A tryptophan sits among the helices of one face of acylphosphatase, with a methionine close by and charged side chains around them. That face is the target here, and the binder is a 119-residue nanobody. Every structure and binding effect described is a computed prediction; nothing has been measured.

The target sequence is: MSDQRIHIFVTGKVQGVFFRQTLKTMAEKNNIFGWVKNLKDGRVEAVLEGNQEKISRMIEWSHGGPPNAQVEDVEIRNETFIGEFSKFDVLY

The starting nanobody is: QVQLAETGGGLVQPGGARTLSCAASESIDGFFIMGWYRQAPGKPRELVAEISKRGFKIYGDSLKGRFTISRDNAANTVNLQMNNLAPEDTALYYCNAERFSGTDLYDYWGQGTQVTVSS

Backbone model:
């Protein structure tokens, strides 16, 4: 079974640059479910569930982000796959 | 308008090799990922290989050992080296590129180049 769950934190110039919205677009294209939100400390936090190969694609994209982002770090925490999400939401 | 042009297709003997090249009308650094897909008659289009702007490579399930994708920034191309070709590799091979415009994700496709493996 190739399903995976990750919890990521993205550091850099990553708020106010459409990071959350473009991550949602990528997630929907790759059948990845979960959520993304801005943290008060300036980071972006997300939980992603889906196929392991598609998760790898999402991680790779997150290291660059949208054109106006400047990503300095992507912290990745592997978690046990639950299958609890049926969509990908931007949280506020 | 983004244009992608594939070259390098043709007829090849079993066990042979080919290099496919995809030239882009814009800098390949403008796309977060580029790659190669293939489609044999009556089959769905499938991923062969893709390479990110940062150089991260993804291969289709059974293709890693025989095919290698690379970027050539000087030539502005993405290349697919195919070795030890077999009849099951016969297909129309398409170049693909993806990029955002705002929050919209756009896919660009070439017209394809045919690779035919026959004795």
């Amino acid at each position: 079974m190739s399903d995976q769950r990750i919890h990521i934190f993205v550091t850099g110039k990553v708020q106010g640059v459409f990071f959350r919205q473009t991550l949602k677009t990528m997630a929907e294209k790759n059948n990845i479910f979960g959520w993304v939100k801005n943290l008060k400390d300036g980071r972006v936090e997300a939980v992603l569930e889906g196929n392991q190969e598609k998760i790898s694609r999402m991680i790779e994209w997150s290291h660059g982000g949208p054109p106006n982002a400047q990503v300095e770090d992507v912290e990745i925490r592997n978690e046990t796959f639950i299958g609890e999400f049926s969509k990908f939401d931007v949280l506020y | 308008q983004v244009q992608l042009a594939e070259t390098g297709g043709g007829l090849v003997q079993p066990g042979g090799a080919r290099t496919l090249s995809c030239a882009a009308s814009e800098s390949i650094d403008g796309f977060f990922i580029m790659g190669w897909y293939r489609q044999a008659p009556g089959k769905p289009r499938e991923l062969v290989a893709e390479i990110s702007k940062r150089g991260f490579k993804i291969y289709g399930d059974s293709l890693k050992g025989r095919f290698t994708i690379s970027r050539d920034n000087a030539a502005n191309t993405v290349n697919l080296q195919m070795n030890n070709l077999a009849p099951e590799d016969t297909a129309l091979y398409y170049c693909n590129a993806e990029r955002f415009s705002g929050t919209d994700l756009y896919d660009y496709w070439g017209q394809g180049t045919q690779v035919t493996v026959s004795s």

Residues are numbered sequentially along each chain, with no antibody numbering scheme. At the start, the binder's F32 in CDR1 and F100 in CDR3 both lie against the target's M26 and W61. CDR2 faces the helix carrying the target's R57 and E60, while CDR3 runs along the one carrying T22, T25 and K29. Mutations are always in the binder. Each candidate is built from the incumbent, the best design so far, and judged against it.

We begin with E98G, at a CDR3 glutamate that forms salt bridges with the target's K29 and R57. I'd call E98G a heavy loser for predicted binding. The model cannot place this candidate reliably, so there are no new contacts to read. Glycine gives up both salt bridges and loosens the backbone, and either could contribute.

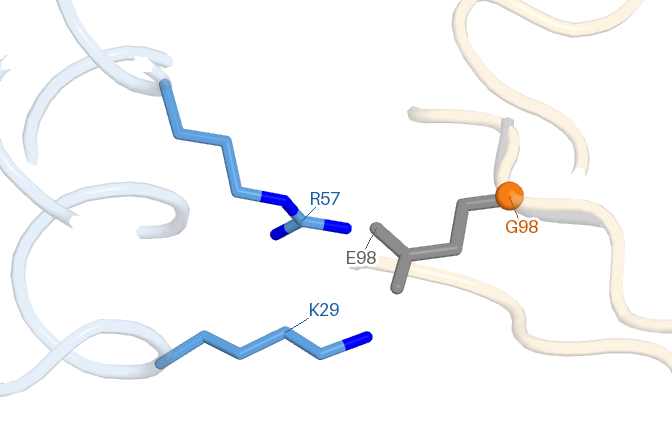
E98G laid onto the earlier design's pose near target K29 and R57, with the old side chain gray, the new one orange and target residues blue. Here and below, any dashes link polar atoms that lie close in one sampled model; some don't hold up in repeat predictions, and the text doesn't count them.

E98Q/G102D changes the same bridging glutamate, along with a CDR3 glycine that only grazes the target's T22. When this pair is applied, contact with the target should weaken. Q98 makes a hydrogen bond to K29, and D102 still just brushes T22. Glutamine has glutamate's shape without its charge, so the missing salt bridges are the likely cost, though G102D may share the blame.

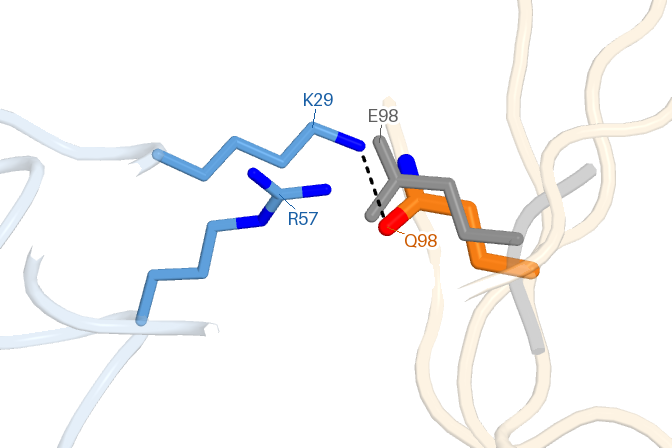
E98Q beside target K29 and R57.

F100L/D107S alters two CDR3 residues: F100 covers the target's T22, T25, M26 and W61, and D107 pairs with its K29. Against the incumbent, predicted binding is weaker. L100 reaches only T22 and W61, S107 hardly meets K29, and the binder's E98 also loses its bridge to that lysine. Binder L47 and I58 pick up target E53 and S56, apparently too little to repay the lost packing and charge pairing.

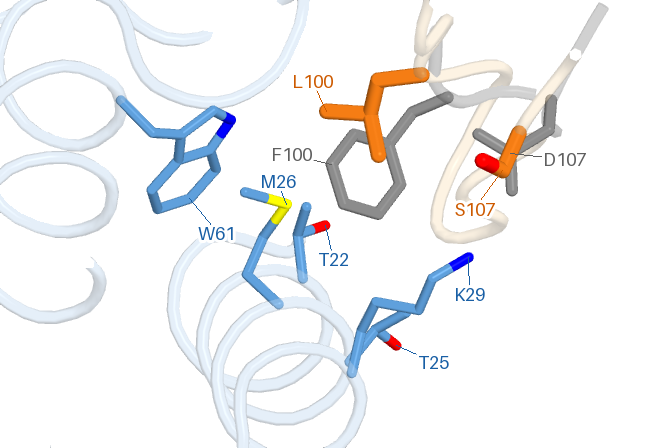
F100L/D107S with target T22, T25, M26, K29 and W61.

F32N/F100L replaces both phenylalanines that rest on the target's M26 and W61. I'd expect this candidate to lose by a wide margin. No dependable binding pose emerges. Putting a polar amide and a smaller hydrocarbon in place of two rings plausibly leaves the hydrophobic patch poorly covered, but we cannot divide the damage between them.

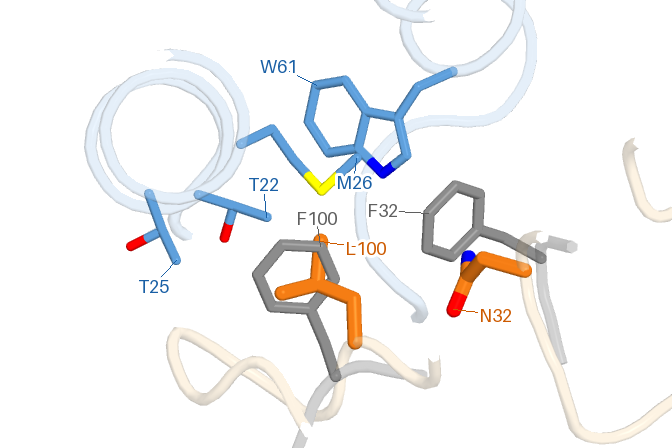
F32N/F100L with target T22, T25, M26 and W61.

R54L/T103W touches two loops. In CDR2, R54 forms a salt bridge with the target's E60 and leans on H63; in CDR3, T103 meets the target's F18, Q21 and T22 and makes a backbone hydrogen bond to T25. With both mutations applied, binding should weaken sharply. The model finds no arrangement it trusts. Leucine cannot pair with E60, and tryptophan may be too bulky for the space threonine occupies.

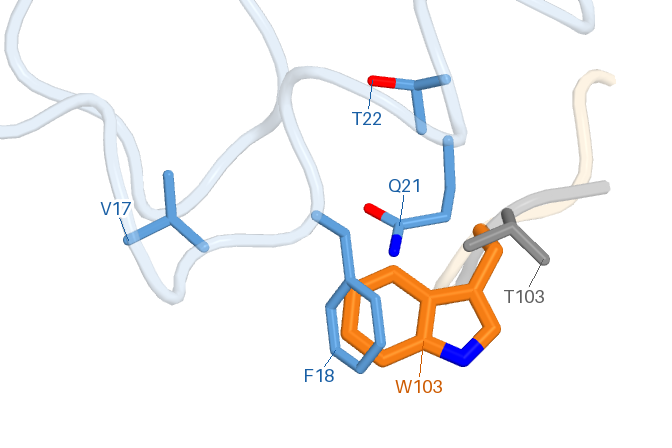
T103W laid onto the earlier design's pose, near target V17, F18, Q21 and T22.

R54P changes only that arginine, the partner of target E60 and H63. Set against the incumbent, it is predicted to be far weaker. Again the complex is too uncertain to inspect. Both replacements at 54 remove the positive charge, which suggests that the salt bridge matters, although proline may also distort CDR2.

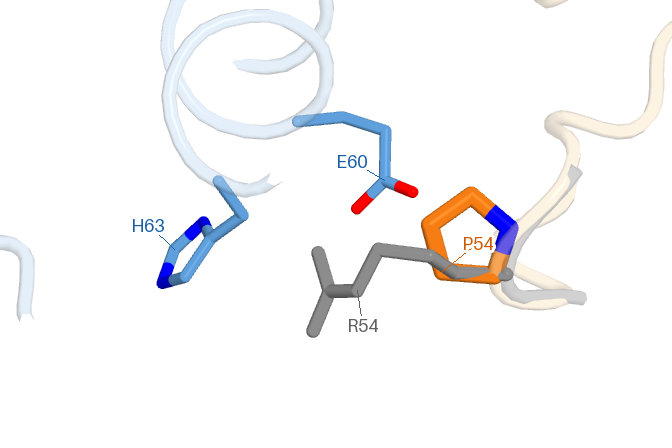
R54P laid onto the earlier design's pose, near target E60 and H63.

G30S/T103V combines a CDR1 glycine that has no lasting target contact with the threonine beside the target's F18, Q21, T22 and T25. I'd call it a winner for predicted binding, and it becomes the incumbent. S30 makes no lasting contact either, while V103 retains just F18 and Q21. Valine swaps threonine's hydroxyl for a methyl group, which may suit the phenyl ring of F18. Still, the contacts alone do not explain the gain, and serine could be helping indirectly.

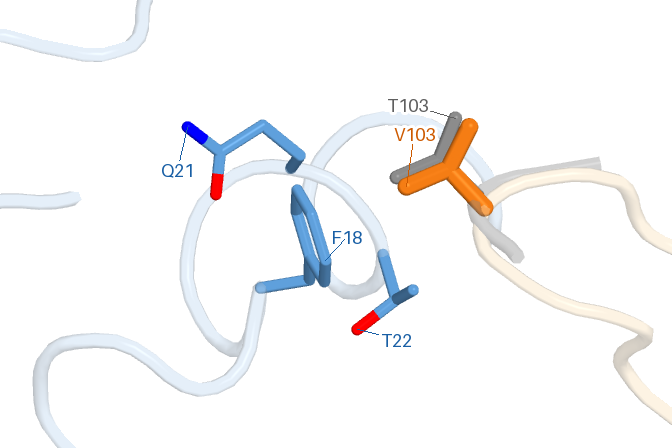
T103V beside target F18, Q21 and T22.

I58Y/F100Y puts tyrosines in place of CDR2's I58, which lies against the target's R57, and F100, which spans its T22, T25, M26 and W61. When they go in, contact with the target should weaken greatly. The candidate has no credible modelled pose. A hydroxyl pushed into a hydrophobic patch is costly unless it finds a partner, a possible problem at 100, but the added bulk at 58 could matter too.

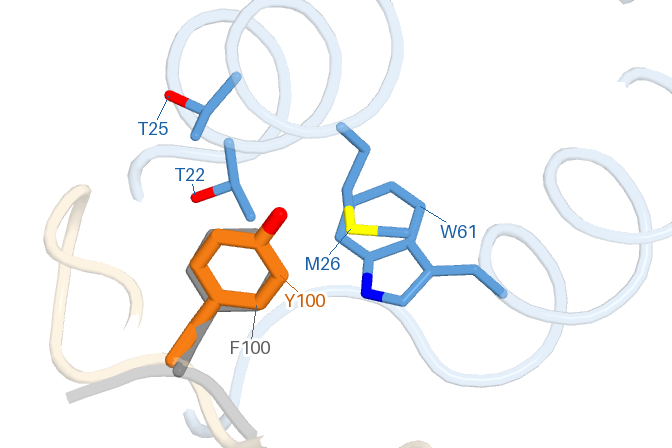
F100Y with target T22, T25, M26 and W61.

I33Y changes a CDR1 isoleucine that only just reaches the target's R57. Compared with the incumbent, predicted binding is far stronger, so I33Y is carried forward. Y33 lies against R57 and E60 and hydrogen-bonds to the backbone of R57. Nearby, binder F32 trades target M26 for G64, while binder E98 and L105 gain packing with target K29 and T25, respectively. The longer side chain seems to fill underused space and give its hydroxyl a firmly positioned partner.

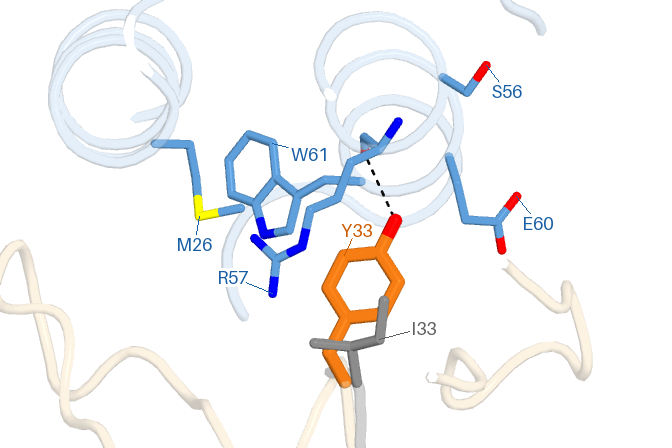
I33Y with target M26, S56, R57, E60 and W61.

F32I/I58F starts from an incumbent whose F32 touches the target's E60, W61 and G64, and whose I58 touches its E53 and R57. I'd call the pair neutral for predicted binding, and the incumbent stays. I32 settles on M26 and W61, and F58 spreads over S56, R57 and E60. Binder V103 gains contacts while Y33, E98 and L105 each lose one, so the changes may simply balance.

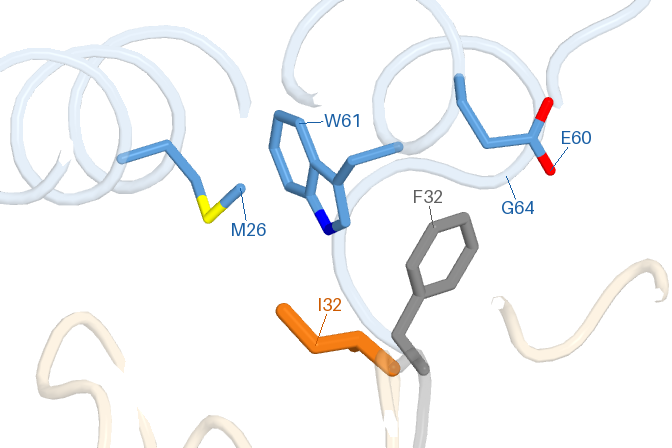
F32I with target M26, E60, W61 and G64.

E98Q/V103A alters the glutamate bridging target K29 and R57, and the valine that now touches only target F18. With these applied, binding should weaken. Q98 hydrogen-bonds to R57, and A103 still reaches F18. Binder F100 gains target P67, but L105 loses target M26. Once more, a hydrogen bond looks like a poor substitute for two salt bridges, although the smaller alanine may also cost something.

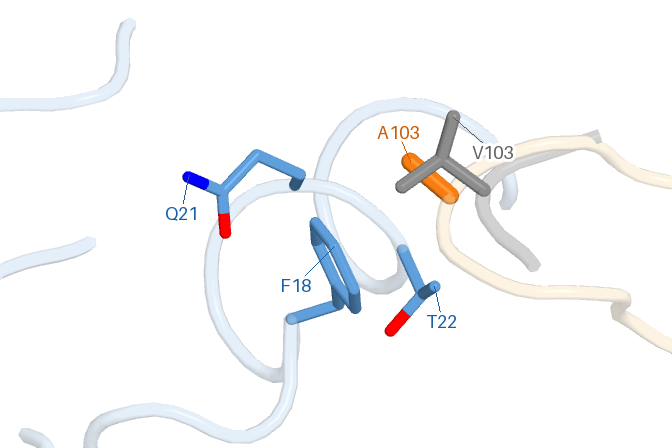
V103A beside target F18, Q21 and T22.

F100Y/V103I enlarges the ring over the target's T22, T25, M26 and W61, and the valine against its F18. Relative to the incumbent, this is predicted to be much weaker. Y100 and binder L105 both lose T25, while I103 leaves F18 and makes a backbone hydrogen bond to T25. CDR3 may have little room for extra atoms here. Both candidates containing F100Y fare badly, but neither isolates it.

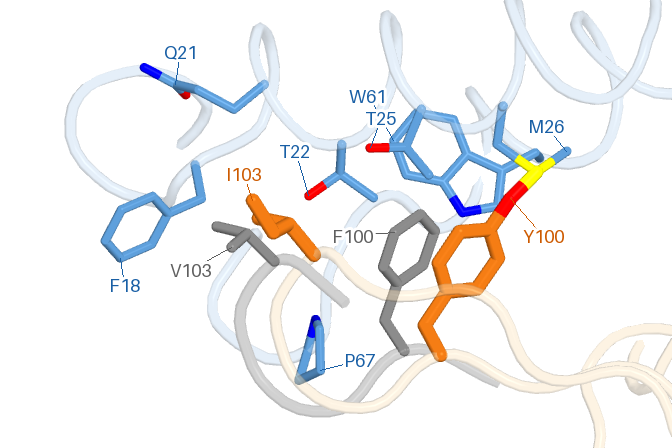
F100Y/V103I with target F18, Q21, T22, T25, M26, W61 and P67.

E98I, on its own, replaces the glutamate that pairs with the target's K29 and R57. I'd call it a loser for predicted binding. I98 touches target M26 instead, and binder L105 loses its own contact there. Glycine, glutamine and isoleucine have little in common except their lack of charge, so the simplest inference is that this position needs an acid.

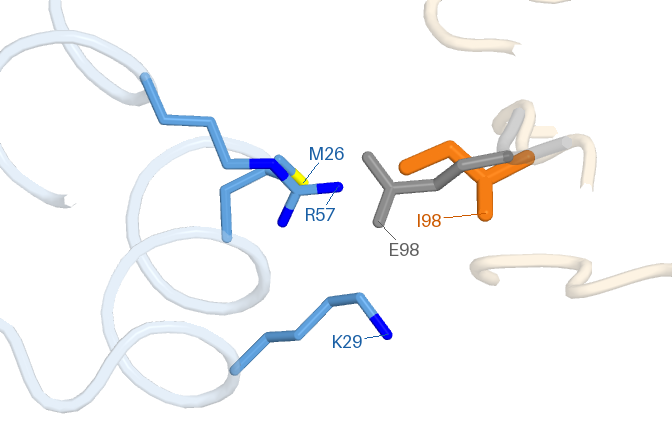
E98I with target M26, K29 and R57.

F56R/V103D introduces charges at CDR2's F56, which rests on target E60, and at V103, which rests on target F18. When both are applied, contact with the target should weaken. Each new residue keeps the same neighbor, but binder E50 and E98 lose packing with target R57 and K29, respectively. A carboxylate against a phenyl ring is a poor chemical match, making V103D a plausible but unproven cause.

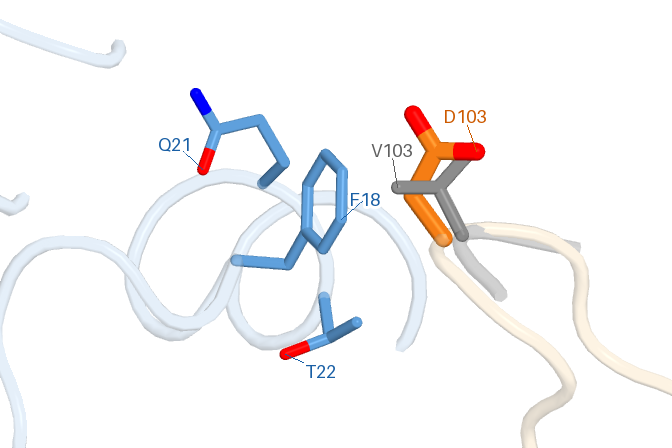
V103D beside target F18, Q21 and T22.

F32I now appears alone, replacing the ring that meets the target's E60, W61 and G64. Measured against the incumbent only by prediction, it is about equivalent and is not kept. I32 moves onto M26 and W61, with the same gains at binder V103 and losses at Y33, E98 and L105 as before. Position 32 evidently need not be aromatic. The comparison also suggests that I58F adds little alongside F32I.

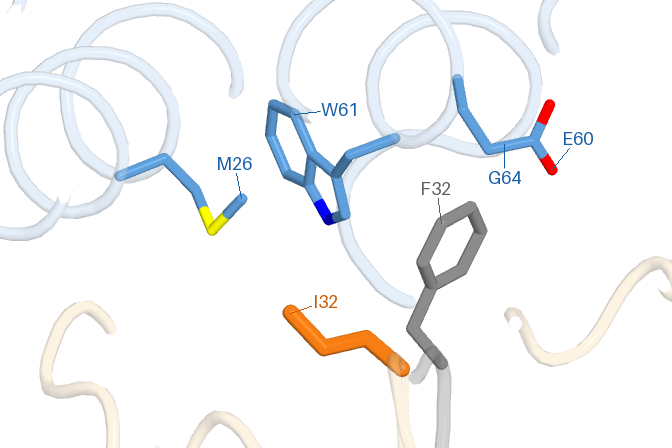
F32I alone, with target M26, E60, W61 and G64.

F56R/I58F changes two CDR2 residues, F56 against the target's E60 and I58 against its E53 and R57. I'd call this a predicted winner, and both mutations join the incumbent. Binder R56 stays against E60 and F58 covers target S56, R57 and E60, though binder E98 loses some packing with target K29. Arginine may suit the acidic neighborhood even without a modelled salt bridge, and the ring offers the helix a broader surface. Neither mutation has been tried alone, so the credit belongs to the pair.

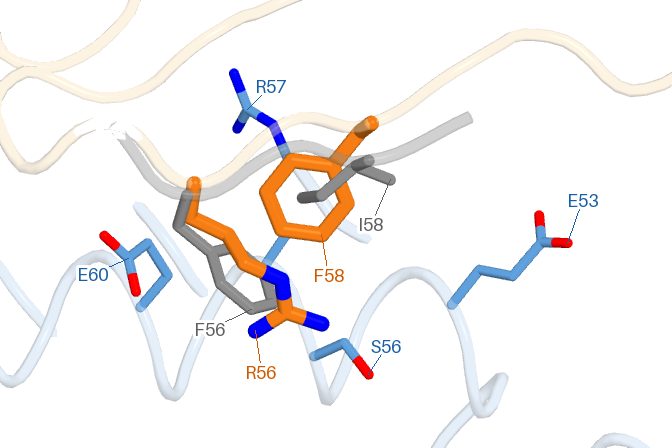
F56R/I58F with target E53, S56, R57 and E60.

F58Y/Y106L modifies the ring lying across target S56, R57 and E60, plus a CDR3 tyrosine with no persistent target contact. Once they are applied, binding should weaken. Y58 exchanges its broad packing for hydrogen bonds to the side chain and backbone of target S56, and binder R56 also bonds to that serine. Binder Y33 loses target E60, and L106 stays clear of the target. The new bonds may not repay the lost packing, or Y106 may be supporting its loop.

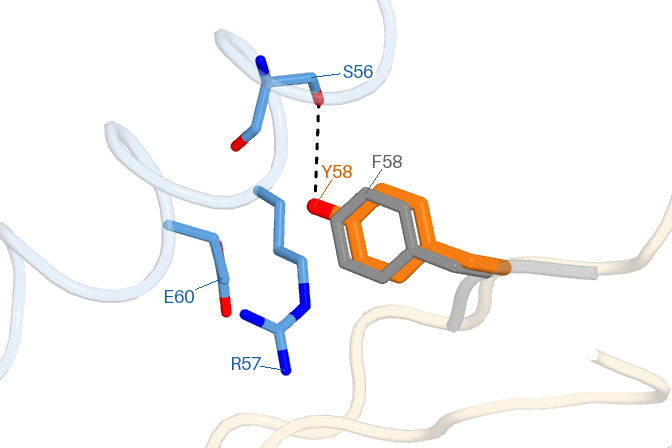
F58Y with target S56, R57 and E60.

F32Y adds a hydroxyl to the ring touching the target's E60, W61 and G64. Next to the incumbent, its predicted binding is roughly equivalent, so F32 remains. Y32 keeps all three contacts and hydrogen-bonds to the side chain and backbone of E60, while binder Y33 gains target W61 and F100 gains target P67. The extra contacts bring no clear benefit, perhaps because the new bonds merely replace bonds to water.

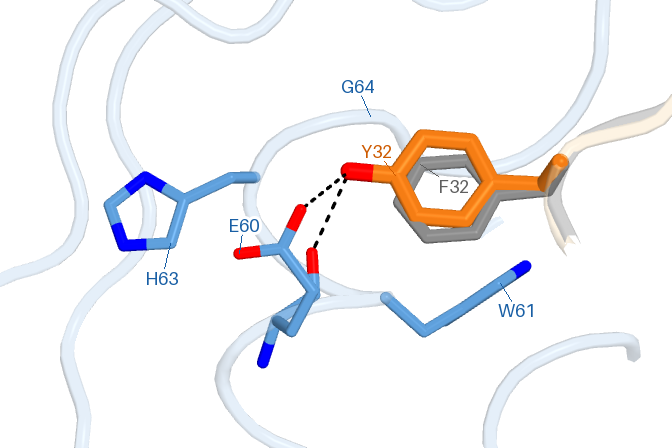
F32Y with target E60, W61, H63 and G64.

E50D shortens a CDR2 glutamate that both lies against the target's R57 and forms a salt bridge with it. I'd expect E50D to lose to the incumbent. D50 keeps the bridge but not the packing, and binder Y33 loses target E60. The charge is unchanged, so the likely cost is the reach and surface supplied by one methylene group.

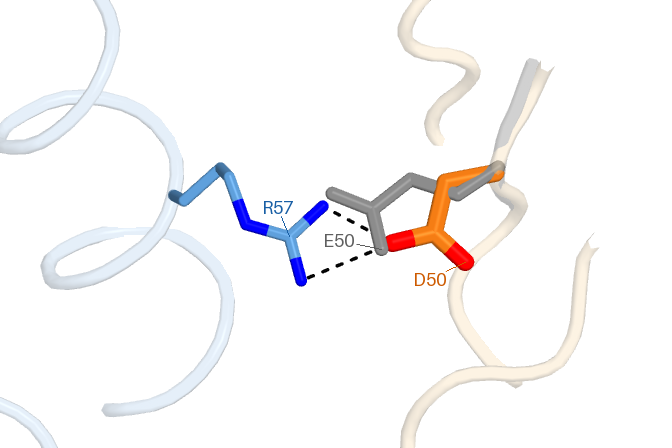
E50D beside target R57.

The best design overall therefore carries G30S/I33Y/F56R/I58F/T103V. It is predicted to bind far better than the starting nanobody, and its modelled interface is a confident one.

Its sequence is: QVQLAETGGGLVQPGGARTLSCAASESIDSFFYMGWYRQAPGKPRELVAEISKRGRKFYGDSLKGRFTISRDNAANTVNLQMNNLAPEDTALYYCNAERFSGVDLYDYWGQGTQVTVSS

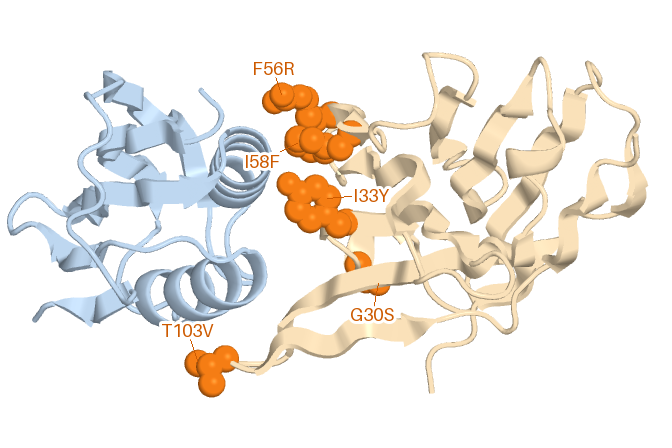
The whole final complex, with the target pale blue, the binder pale orange and the side chains that differ from the start shown as orange spheres.

For this target, the predictions favor a hydrophobic center flanked by matched charges. Keep phenylalanine at binder position 100, over the target's T22, T25, M26 and W61. Position 32 is more forgiving, accepting phenylalanine, isoleucine or tyrosine beside W61. Put tyrosine at 33, where it reaches the backbone of target R57 and gives the clearest gain from a single mutation. Keep the binder's E98 between target K29 and R57, its full-length E50 against R57, and its R54 against E60. Binder D107 also pairs with K29, though it is never tested alone.

Around that core, the predictions favor the binder's R56 and F58 together along the target's E60 helix, and a compact valine at 103 against target F18, a gain that comes jointly with S30. Avoid neutralizing 98 or 54, or shortening 50. Be wary of leucine or tyrosine at 100, asparagine at 32, tyrosine at 58, and larger, smaller or acidic residues at 103, remembering that each appears only alongside another mutation. Extra hydrogen bonds do not by themselves improve predicted binding here; the favored designs preserve the charge pairs and keep the helices closely covered.